The target is the ribosomal processing cysteine protease Prp from an Oscillospiraceae bacterium.

Target sequence: MIRVYAWRQADRCRLFVLGHANSGAERDIVCAGVSALTGALVFQAVQSEYCRHTRYRMAPGEIFLSCRGLGDGFETVISGLTAIARQYPAHLQIENAS

Starting nanobody, numbered sequentially rather than by an antibody scheme: EVQLVESGGGLVQPGGSLRLSCVGSGRTFSDYDMGWYRQAPGQEPEFLARIDIDGVIIYADSVKGRFTISRDLAKSTVYLQMDYLKPEDTAVYYCNAASAREEEAAWGQGTQVTVSS

The two are predicted to dock like this:
Amino acid sequence: MIRVYAWRQADRCRLFVLGHANSGAERDIVCAGVSALTGALVFQAVQSEYCRHTRYRMAPGEIFLSCRGLGDGFETVISGLTAIARQYPAHLQIENAS
Amino acid sequence: EVQLVESGGGLVQPGGSLRLSCVGSGRTFSDYDMGWYRQAPGQEPEFLARIDIDGVIIYADSVKGRFTISRDLAKSTVYLQMDYLKPEDTAVYYCNAASAREEEAAWGQGTQVTVSS
């Protein structure tokens, strides 16, 4: 099970992604989709001139990002992850953060 | 590299409370994101709570409202206050410390929590 914790206040965003997709036929598709979406967000946070105070960690089974200034890119990635979770609920869950 | 030691586990009745401590040494705690996890026998590790270097806190939905993470930077200690404990909370509880400077997170050895009447 992959679990996604997302948090936003004003221009500051945090993303925390833990775990691995469950075994099964869709495991590789879910892992690829999550990796692509989270990787794109981290890459944007590192490369964008509008992003500030970027911190991230990418390791097996763990992705963390904290950033100011990501804009609508953050919401786009969360929407993509939500769509995957709706189609593959046995592999991915989006959890509220507070 | 930071070294972590958990304590405060034990046997408690359902509805009871415990406070876990995780004491660090070696490096300043202020440079680490700190987290609590648990693992019951035959289960995958479960994330519980995280406090990042800016003090921003995330809880897993399974413990939100019952568990509280906090830290005391002067004592290099992170805490997990656990209230309204249930038999399902029975597990070994681990803290960890992660930073962008280290490829591997540091983990404690764990402390057993048992909730049973």

Nothing here has been measured in a laboratory: every structure is computed, and each effect is judged from a prediction of the interface.

The first trial combines Ile53Ala, Asp54Ser and Ile57Phe in CDR2 with Ser99Glu in CDR3, and the predicted effect is negative. In the starting design, which is the first template, Ile53 packs against target Arg55, Asp54 forms salt bridges with target Arg12 and Arg14, and Ser99 makes a backbone hydrogen bond to target Arg57. Ile57 only grazes the target. The variant has no reliable pose. Losing a carboxylate beside arginines is a plausible cost, but the mutations cannot be judged separately.

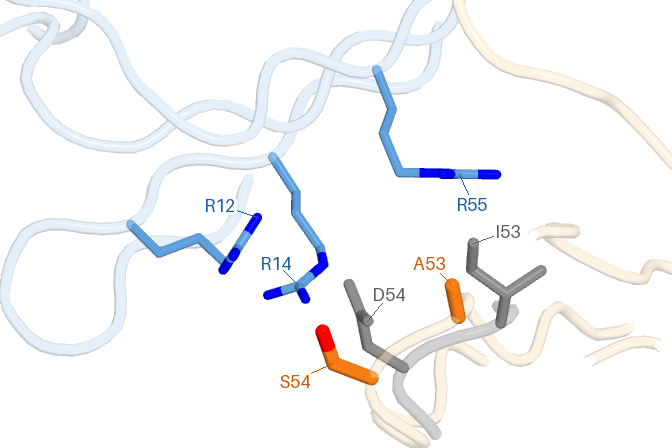
Asp54Ser and Ile53Ala near target Arg12, Arg14 and Arg55, with old side chains in gray, new ones in orange and target residues in blue. Here and below, any dashes link polar atoms that lie close in one sampled model; a bond that most other predictions lack is treated as absent in the text.

Trial 2 pairs Arg50Pro with Asp54Arg, both in CDR2, and is predicted to bind more weakly. The template's Arg50 lies against target Phe16 and Phe64. Proline could distort the backbone there, while arginine at 54 would face the positive charges that aspartate pairs with. Either might explain why the model cannot place the variant with confidence.

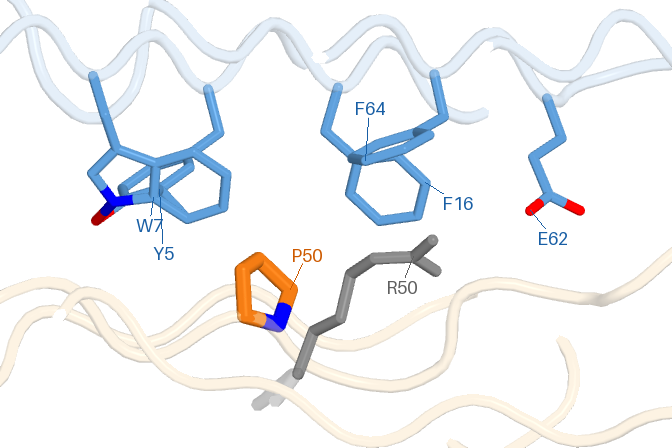
Arg50Pro with target Tyr5, Trp7, Phe16, Glu62 and Phe64.

Asp54Pro and Tyr59Lys, the CDR2 mutations of trial 3, give a predicted loss. No dependable pose emerges. Proline cannot maintain the salt bridges to target Arg12 and Arg14, and lysine brings positive charge to a position that only brushes target Tyr5, Asn96 and Ser98. The starting design remains the template.

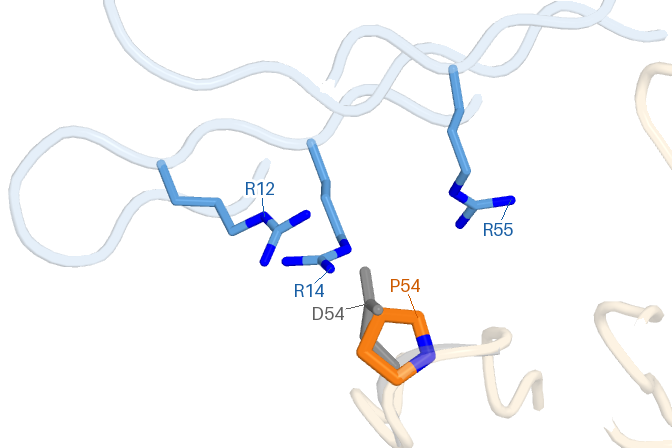
Asp54Pro, laid onto the earlier pose, with target Arg12, Arg14 and Arg55.

Trial 4 makes the single mutation Ile53Trp, for a predicted gain. Where isoleucine packs only on target Arg55, the indole also reaches Arg14, Phe64 and Ser66. A broad aromatic ring suits both arginine and phenylalanine as neighbors, which probably contributes. Nearby, binder Asp52 gives up its salt bridge to target Arg55 and packs on Phe64, while Asp31 in CDR1 gains a salt bridge and a backbone hydrogen bond to that arginine. This variant becomes the template.

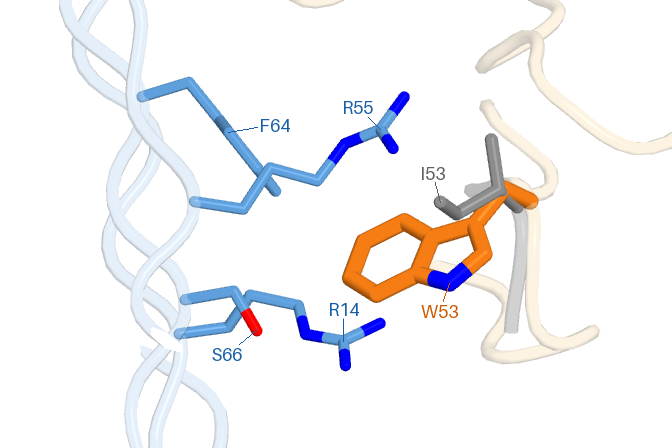
Ile53Trp with target Arg14, Arg55, Phe64 and Ser66.

With Val56Tyr in CDR2, trial 5 is predicted to bind more weakly. Tyrosine packs on target Trp7 and Arg14 just as valine does, but its neighbors are disturbed. Binder Trp53 loses target Arg14, Asp54 loses its salt bridge to target Arg12, and Ile58 trades target Ala97 for Trp7. The larger ring appears to displace the loop without finding a new partner.

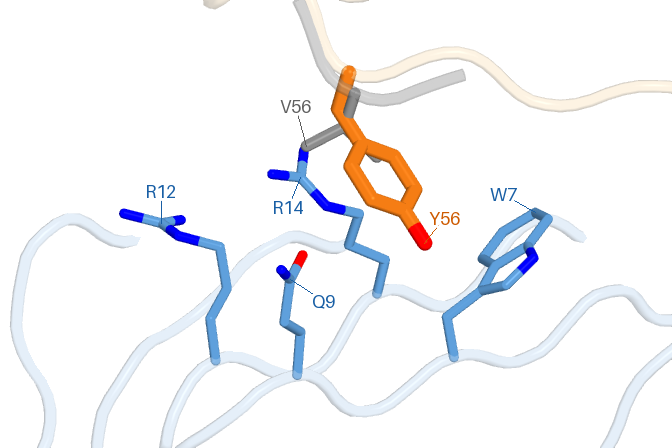
Val56Tyr with target Trp7, Gln9, Arg12 and Arg14.

Trial 6 introduces Ile58Asn in CDR2, and the predicted effect is strongly negative. Isoleucine rests on target Tyr5 and Ala97, whereas the asparagine variant finds no convincing pose. The two side chains are similar in size, so the likely problem is a polar amide on a patch that favors hydrocarbon.

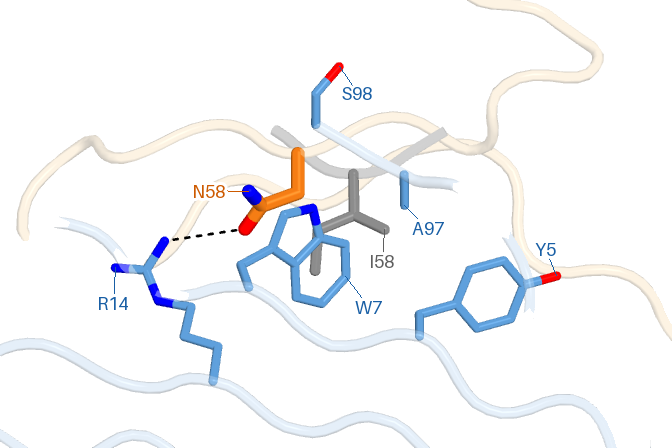
Ile58Asn with target Tyr5, Trp7, Arg14, Ala97 and Ser98.

Asp31Ser, in trial 7, brings a predicted loss. This CDR1 position keeps its backbone hydrogen bond to target Arg55, but neutral serine cannot form the salt bridge. Binder Trp53 also loses its packing on target Arg14, Phe64 and Ser66. The charge pair may therefore help to seat the neighboring loop, besides supplying its own attraction.

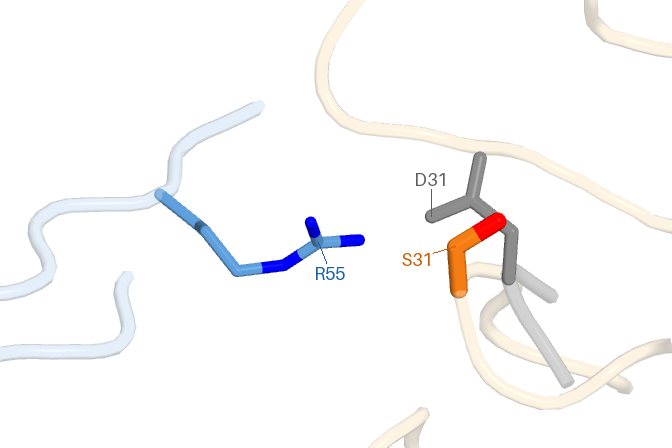
Asp31Ser with target Arg55.

In trial 8, Trp53Val is joined by Ala98Ser in CDR3, and the design is predicted to bind much more weakly. Valine is too small to cover the surface that tryptophan spans, and serine adds a hydroxyl where alanine packs on target Arg57. With both changed and no trustworthy pose, the share of each is unknown.

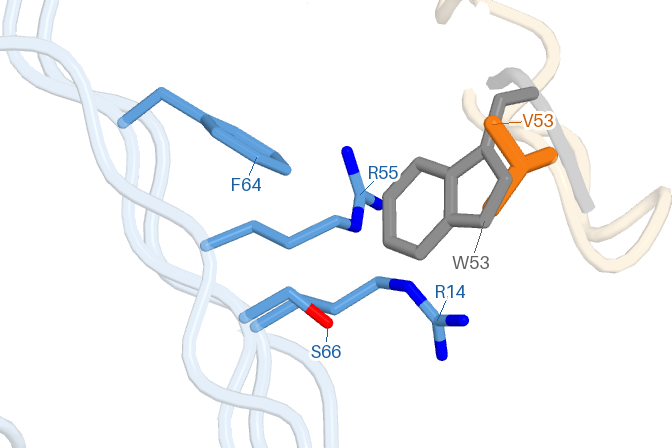
Trp53Val with target Arg14, Arg55, Phe64 and Ser66.

Trial 9 takes Ile57Phe alone, and the result is a large predicted loss. The template's Ile57 has no steady contact with the target, and the variant cannot be placed reliably, so contacts do not explain the outcome. An indirect effect on the shape of CDR2 is possible.

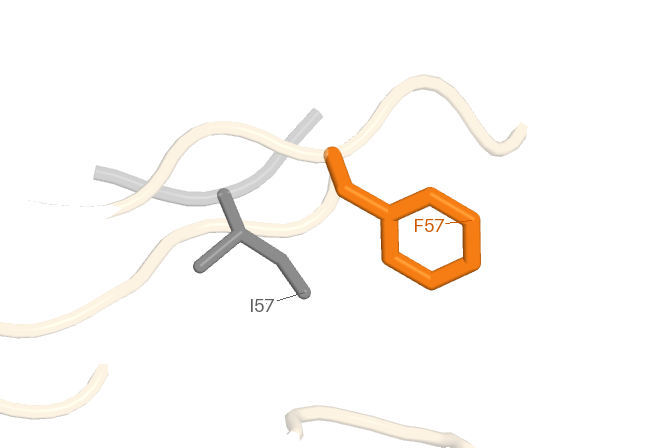
Ile57Phe, with no target residue close enough to be drawn.

For Trp53Tyr, trial 10, the predicted effect is strongly negative. The packing against target Arg14, Arg55, Phe64 and Ser66 gives way to an uncertain pose. Aromatic character alone seems insufficient. Since nonpolar isoleucine does support a pose here, tyrosine's shape or its hydroxyl may be the difficulty.

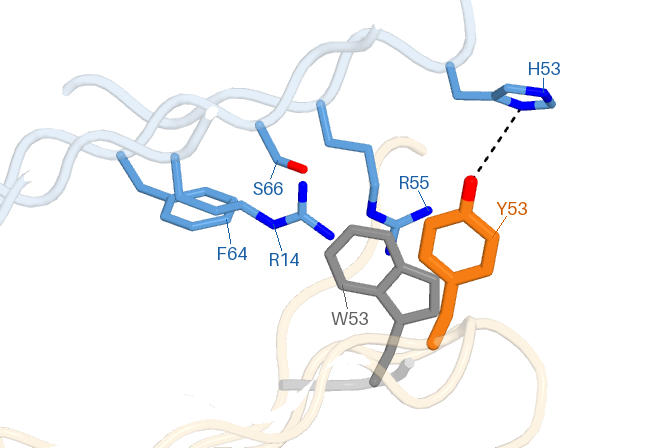
Trp53Tyr with target Arg14, His53, Arg55, Phe64 and Ser66.

Val56Thr, in trial 11, is predicted to bind far more weakly. Threonine nearly matches valine in shape but swaps a methyl for a hydroxyl at the contact with target Trp7 and Arg14, and no credible pose results. Together with the tyrosine result, this suggests that the position favors a side chain that is both compact and nonpolar.

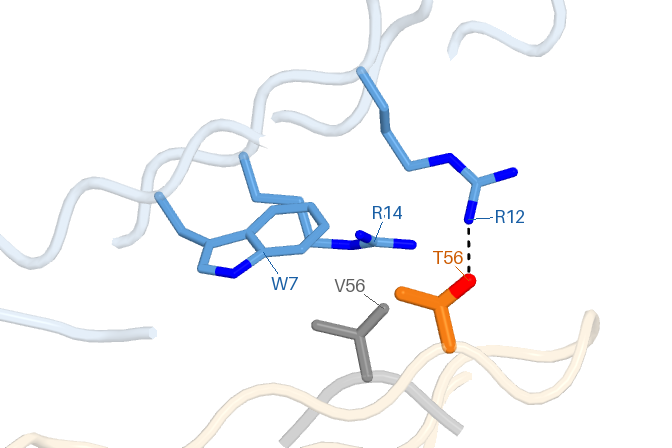
Val56Thr with target Trp7, Arg12 and Arg14.

Trial 12 combines Ile58Ser with Glu102Trp in CDR3, for a large predicted loss. Serine removes most of the hydrocarbon that meets target Tyr5 and Ala97, and tryptophan adds bulk where glutamate makes a backbone hydrogen bond to target Arg57. The pose is again uncertain. The result agrees with that of Ile58Asn, though either mutation could be responsible.

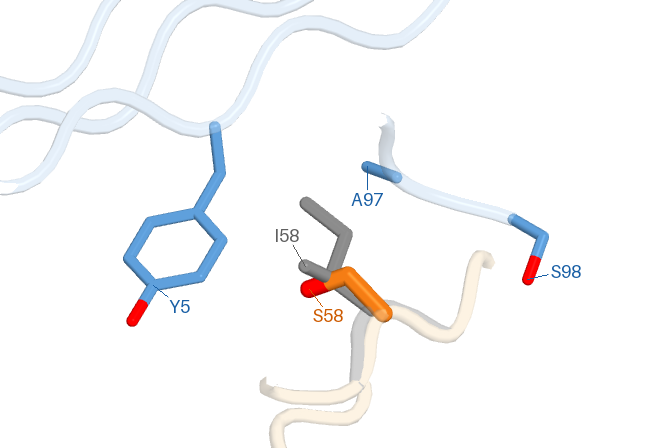
Ile58Ser, laid onto the earlier pose, with target Tyr5, Ala97 and Ser98.

Asp31Thr, Asp54Thr, Ile57Ala and Ser99Tyr make up trial 13, whose predicted effect is strongly negative. The threonines remove the carboxylates that pair with target Arg55, Arg12 and Arg14. Alanine shortens a residue with no stable target contact, and tyrosine enlarges one that has a backbone hydrogen bond to target Arg57. Lost charge pairing is a reasonable suspect, but there is no firm pose to confirm it.

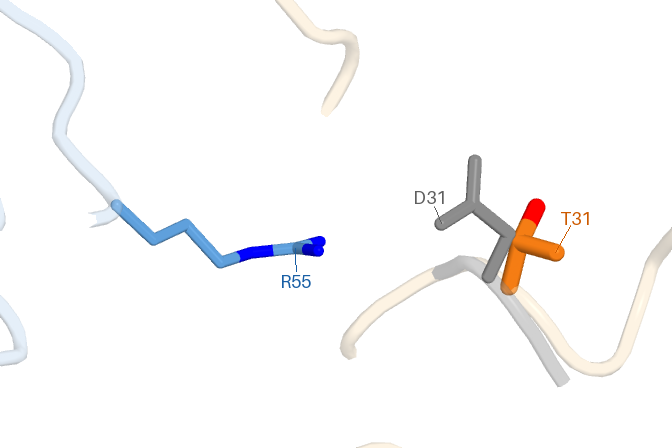
Asp31Thr, laid onto the earlier pose, with target Arg55.

Trial 14 brings together Asp31Glu, Ile57Phe, Tyr59Gly and, in CDR3, Ala100Val. It is predicted to bind much more weakly and yields no reliable pose. Glutamate keeps the charge facing target Arg55, while the replaced Tyr59 and Ala100 make only glancing contact with target Tyr5 and Arg55, respectively. Ile57Phe gives a large predicted loss by itself, so little can be learned about the others. The template is still the Ile53Trp design.

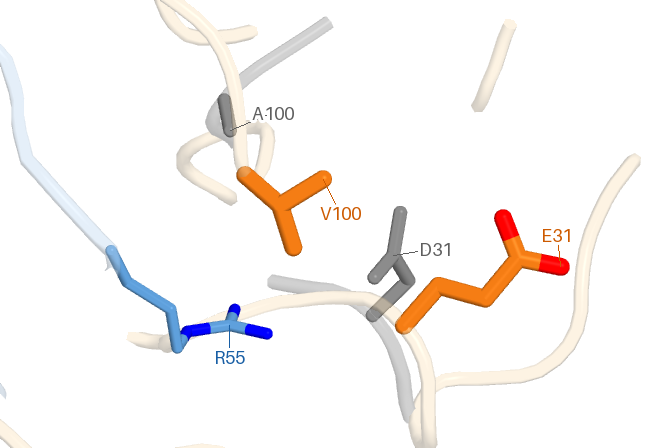
Ala100Val and Asp31Glu with target Arg55.

In trial 15, Arg50Asp and Tyr59Phe produce a large predicted gain. Arginine at 50 packs on target Phe16 and Phe64; aspartate keeps the Phe16 contact and forms a salt bridge with target Arg14. Phe59 pairs its backbone with that of target Ser98 through a hydrogen bond, where tyrosine only skims target Tyr5.

The whole pose shifts. Binder Asp33 now packs on target Phe64 and hydrogen-bonds to Ser66, and framework Tyr37 reaches target Phe16. In exchange, binder Phe47, Asp52 and Trp53 lose their packing on target Leu18, Phe64 and Arg14, respectively. Reversing a positive charge near an arginine-rich surface is an appealing explanation, but neither mutation is tested alone. Both pass into the new template.

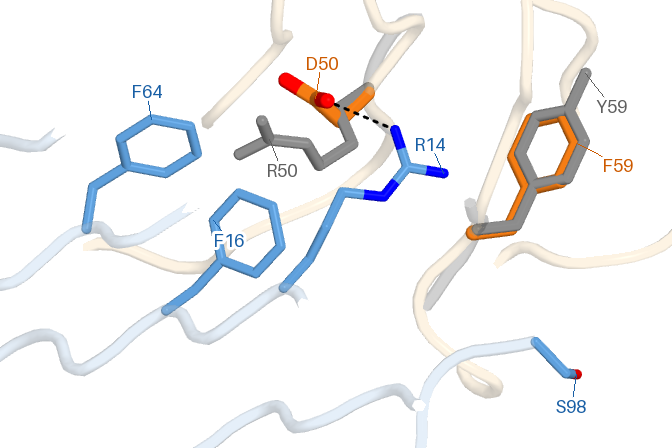
Arg50Asp and Tyr59Phe, with the old binder laid onto the new pose, beside target Arg14, Phe16, Phe64 and Ser98.

Trial 16 applies Asp33Gln in CDR1, Trp53Ile and Ile57Thr in CDR2, and Glu104Pro in CDR3, and the design is predicted to bind more tightly. Gln33 gives up aspartate's salt bridges to target Arg12 and Arg55, but packs on Arg55 and retains the contacts with Phe64 and Ser66. In the shifted pose, Trp53 lies against target Arg12, His53, Arg55 and Arg68; isoleucine keeps only His53 and Arg55. Thr57, like the isoleucine before it, scarcely meets target Arg14, and Pro104 makes a faint new contact with target Arg57.

Elsewhere, binder Val56 loses its packing on target Trp7, but Ala98 now packs on target Tyr56 and Arg57, and Ser99 forms a backbone-to-backbone hydrogen bond with target Tyr56. A better seated CDR3 may outweigh the lost contacts, although no single mutation can be credited. All four are kept.

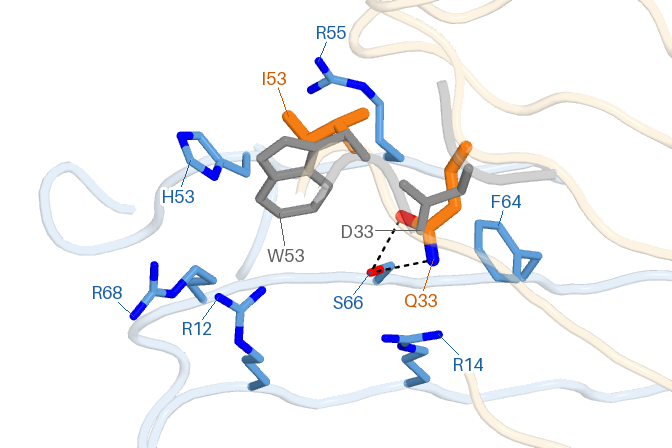
Asp33Gln and Trp53Ile with target Arg12, Arg14, His53, Arg55, Phe64, Ser66 and Arg68.

This last design is the best overall, with a confidently modelled interface and a large predicted gain over the start. It carries Asp33Gln, Arg50Asp, Ile57Thr, Tyr59Phe and Glu104Pro, with position 53 back at isoleucine.

Final sequence: EVQLVESGGGLVQPGGSLRLSCVGSGRTFSDYQMGWYRQAPGQEPEFLADIDIDGVTIFADSVKGRFTISRDLAKSTVYLQMDYLKPEDTAVYYCNAASAREEPAAWGQGTQVTVSS

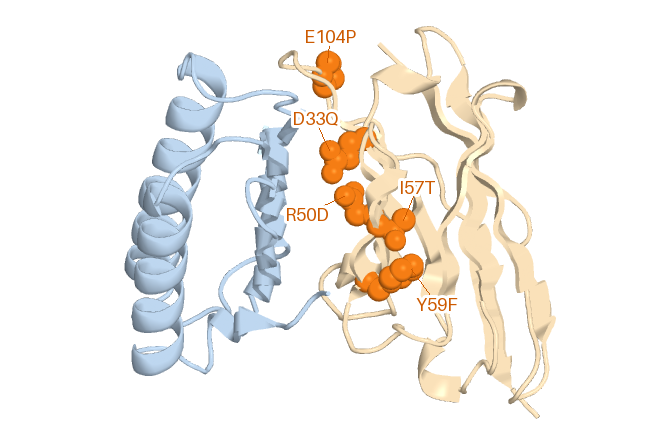
The final complex, with the target in pale blue, the binder in pale orange and the side chains that differ from the start as orange spheres.

For this target, the predictions favor a binder that meets exposed arginines with carboxylates: Asp31 for target Arg55, and Asp50, Asp52 and Asp54 for target Arg12 and Arg14. Not every charge pair is needed, since neutral Gln33 serves against target Arg55, Phe64 and Ser66. The target's aromatic residues call for nonpolar partners, with binder Tyr37, Phe47 and Ile58 covering Tyr5, Trp7 and Phe16 between them. Backbone hydrogen bonds secure the margins, from binder Phe59 and Asp61 to target Ser98 and Asn96, and from CDR3 to target Tyr56 and Arg57.

Position 53 seems to depend on its surroundings, with tryptophan favored in the early pose and isoleucine serving in the final one. The predictions argue against tyrosine at 53, tyrosine or threonine in place of compact Val56, phenylalanine at 57, polar residues at 58 and loss of the charge at 31. They also disfavor replacing Asp54, though that evidence comes only from combined mutations.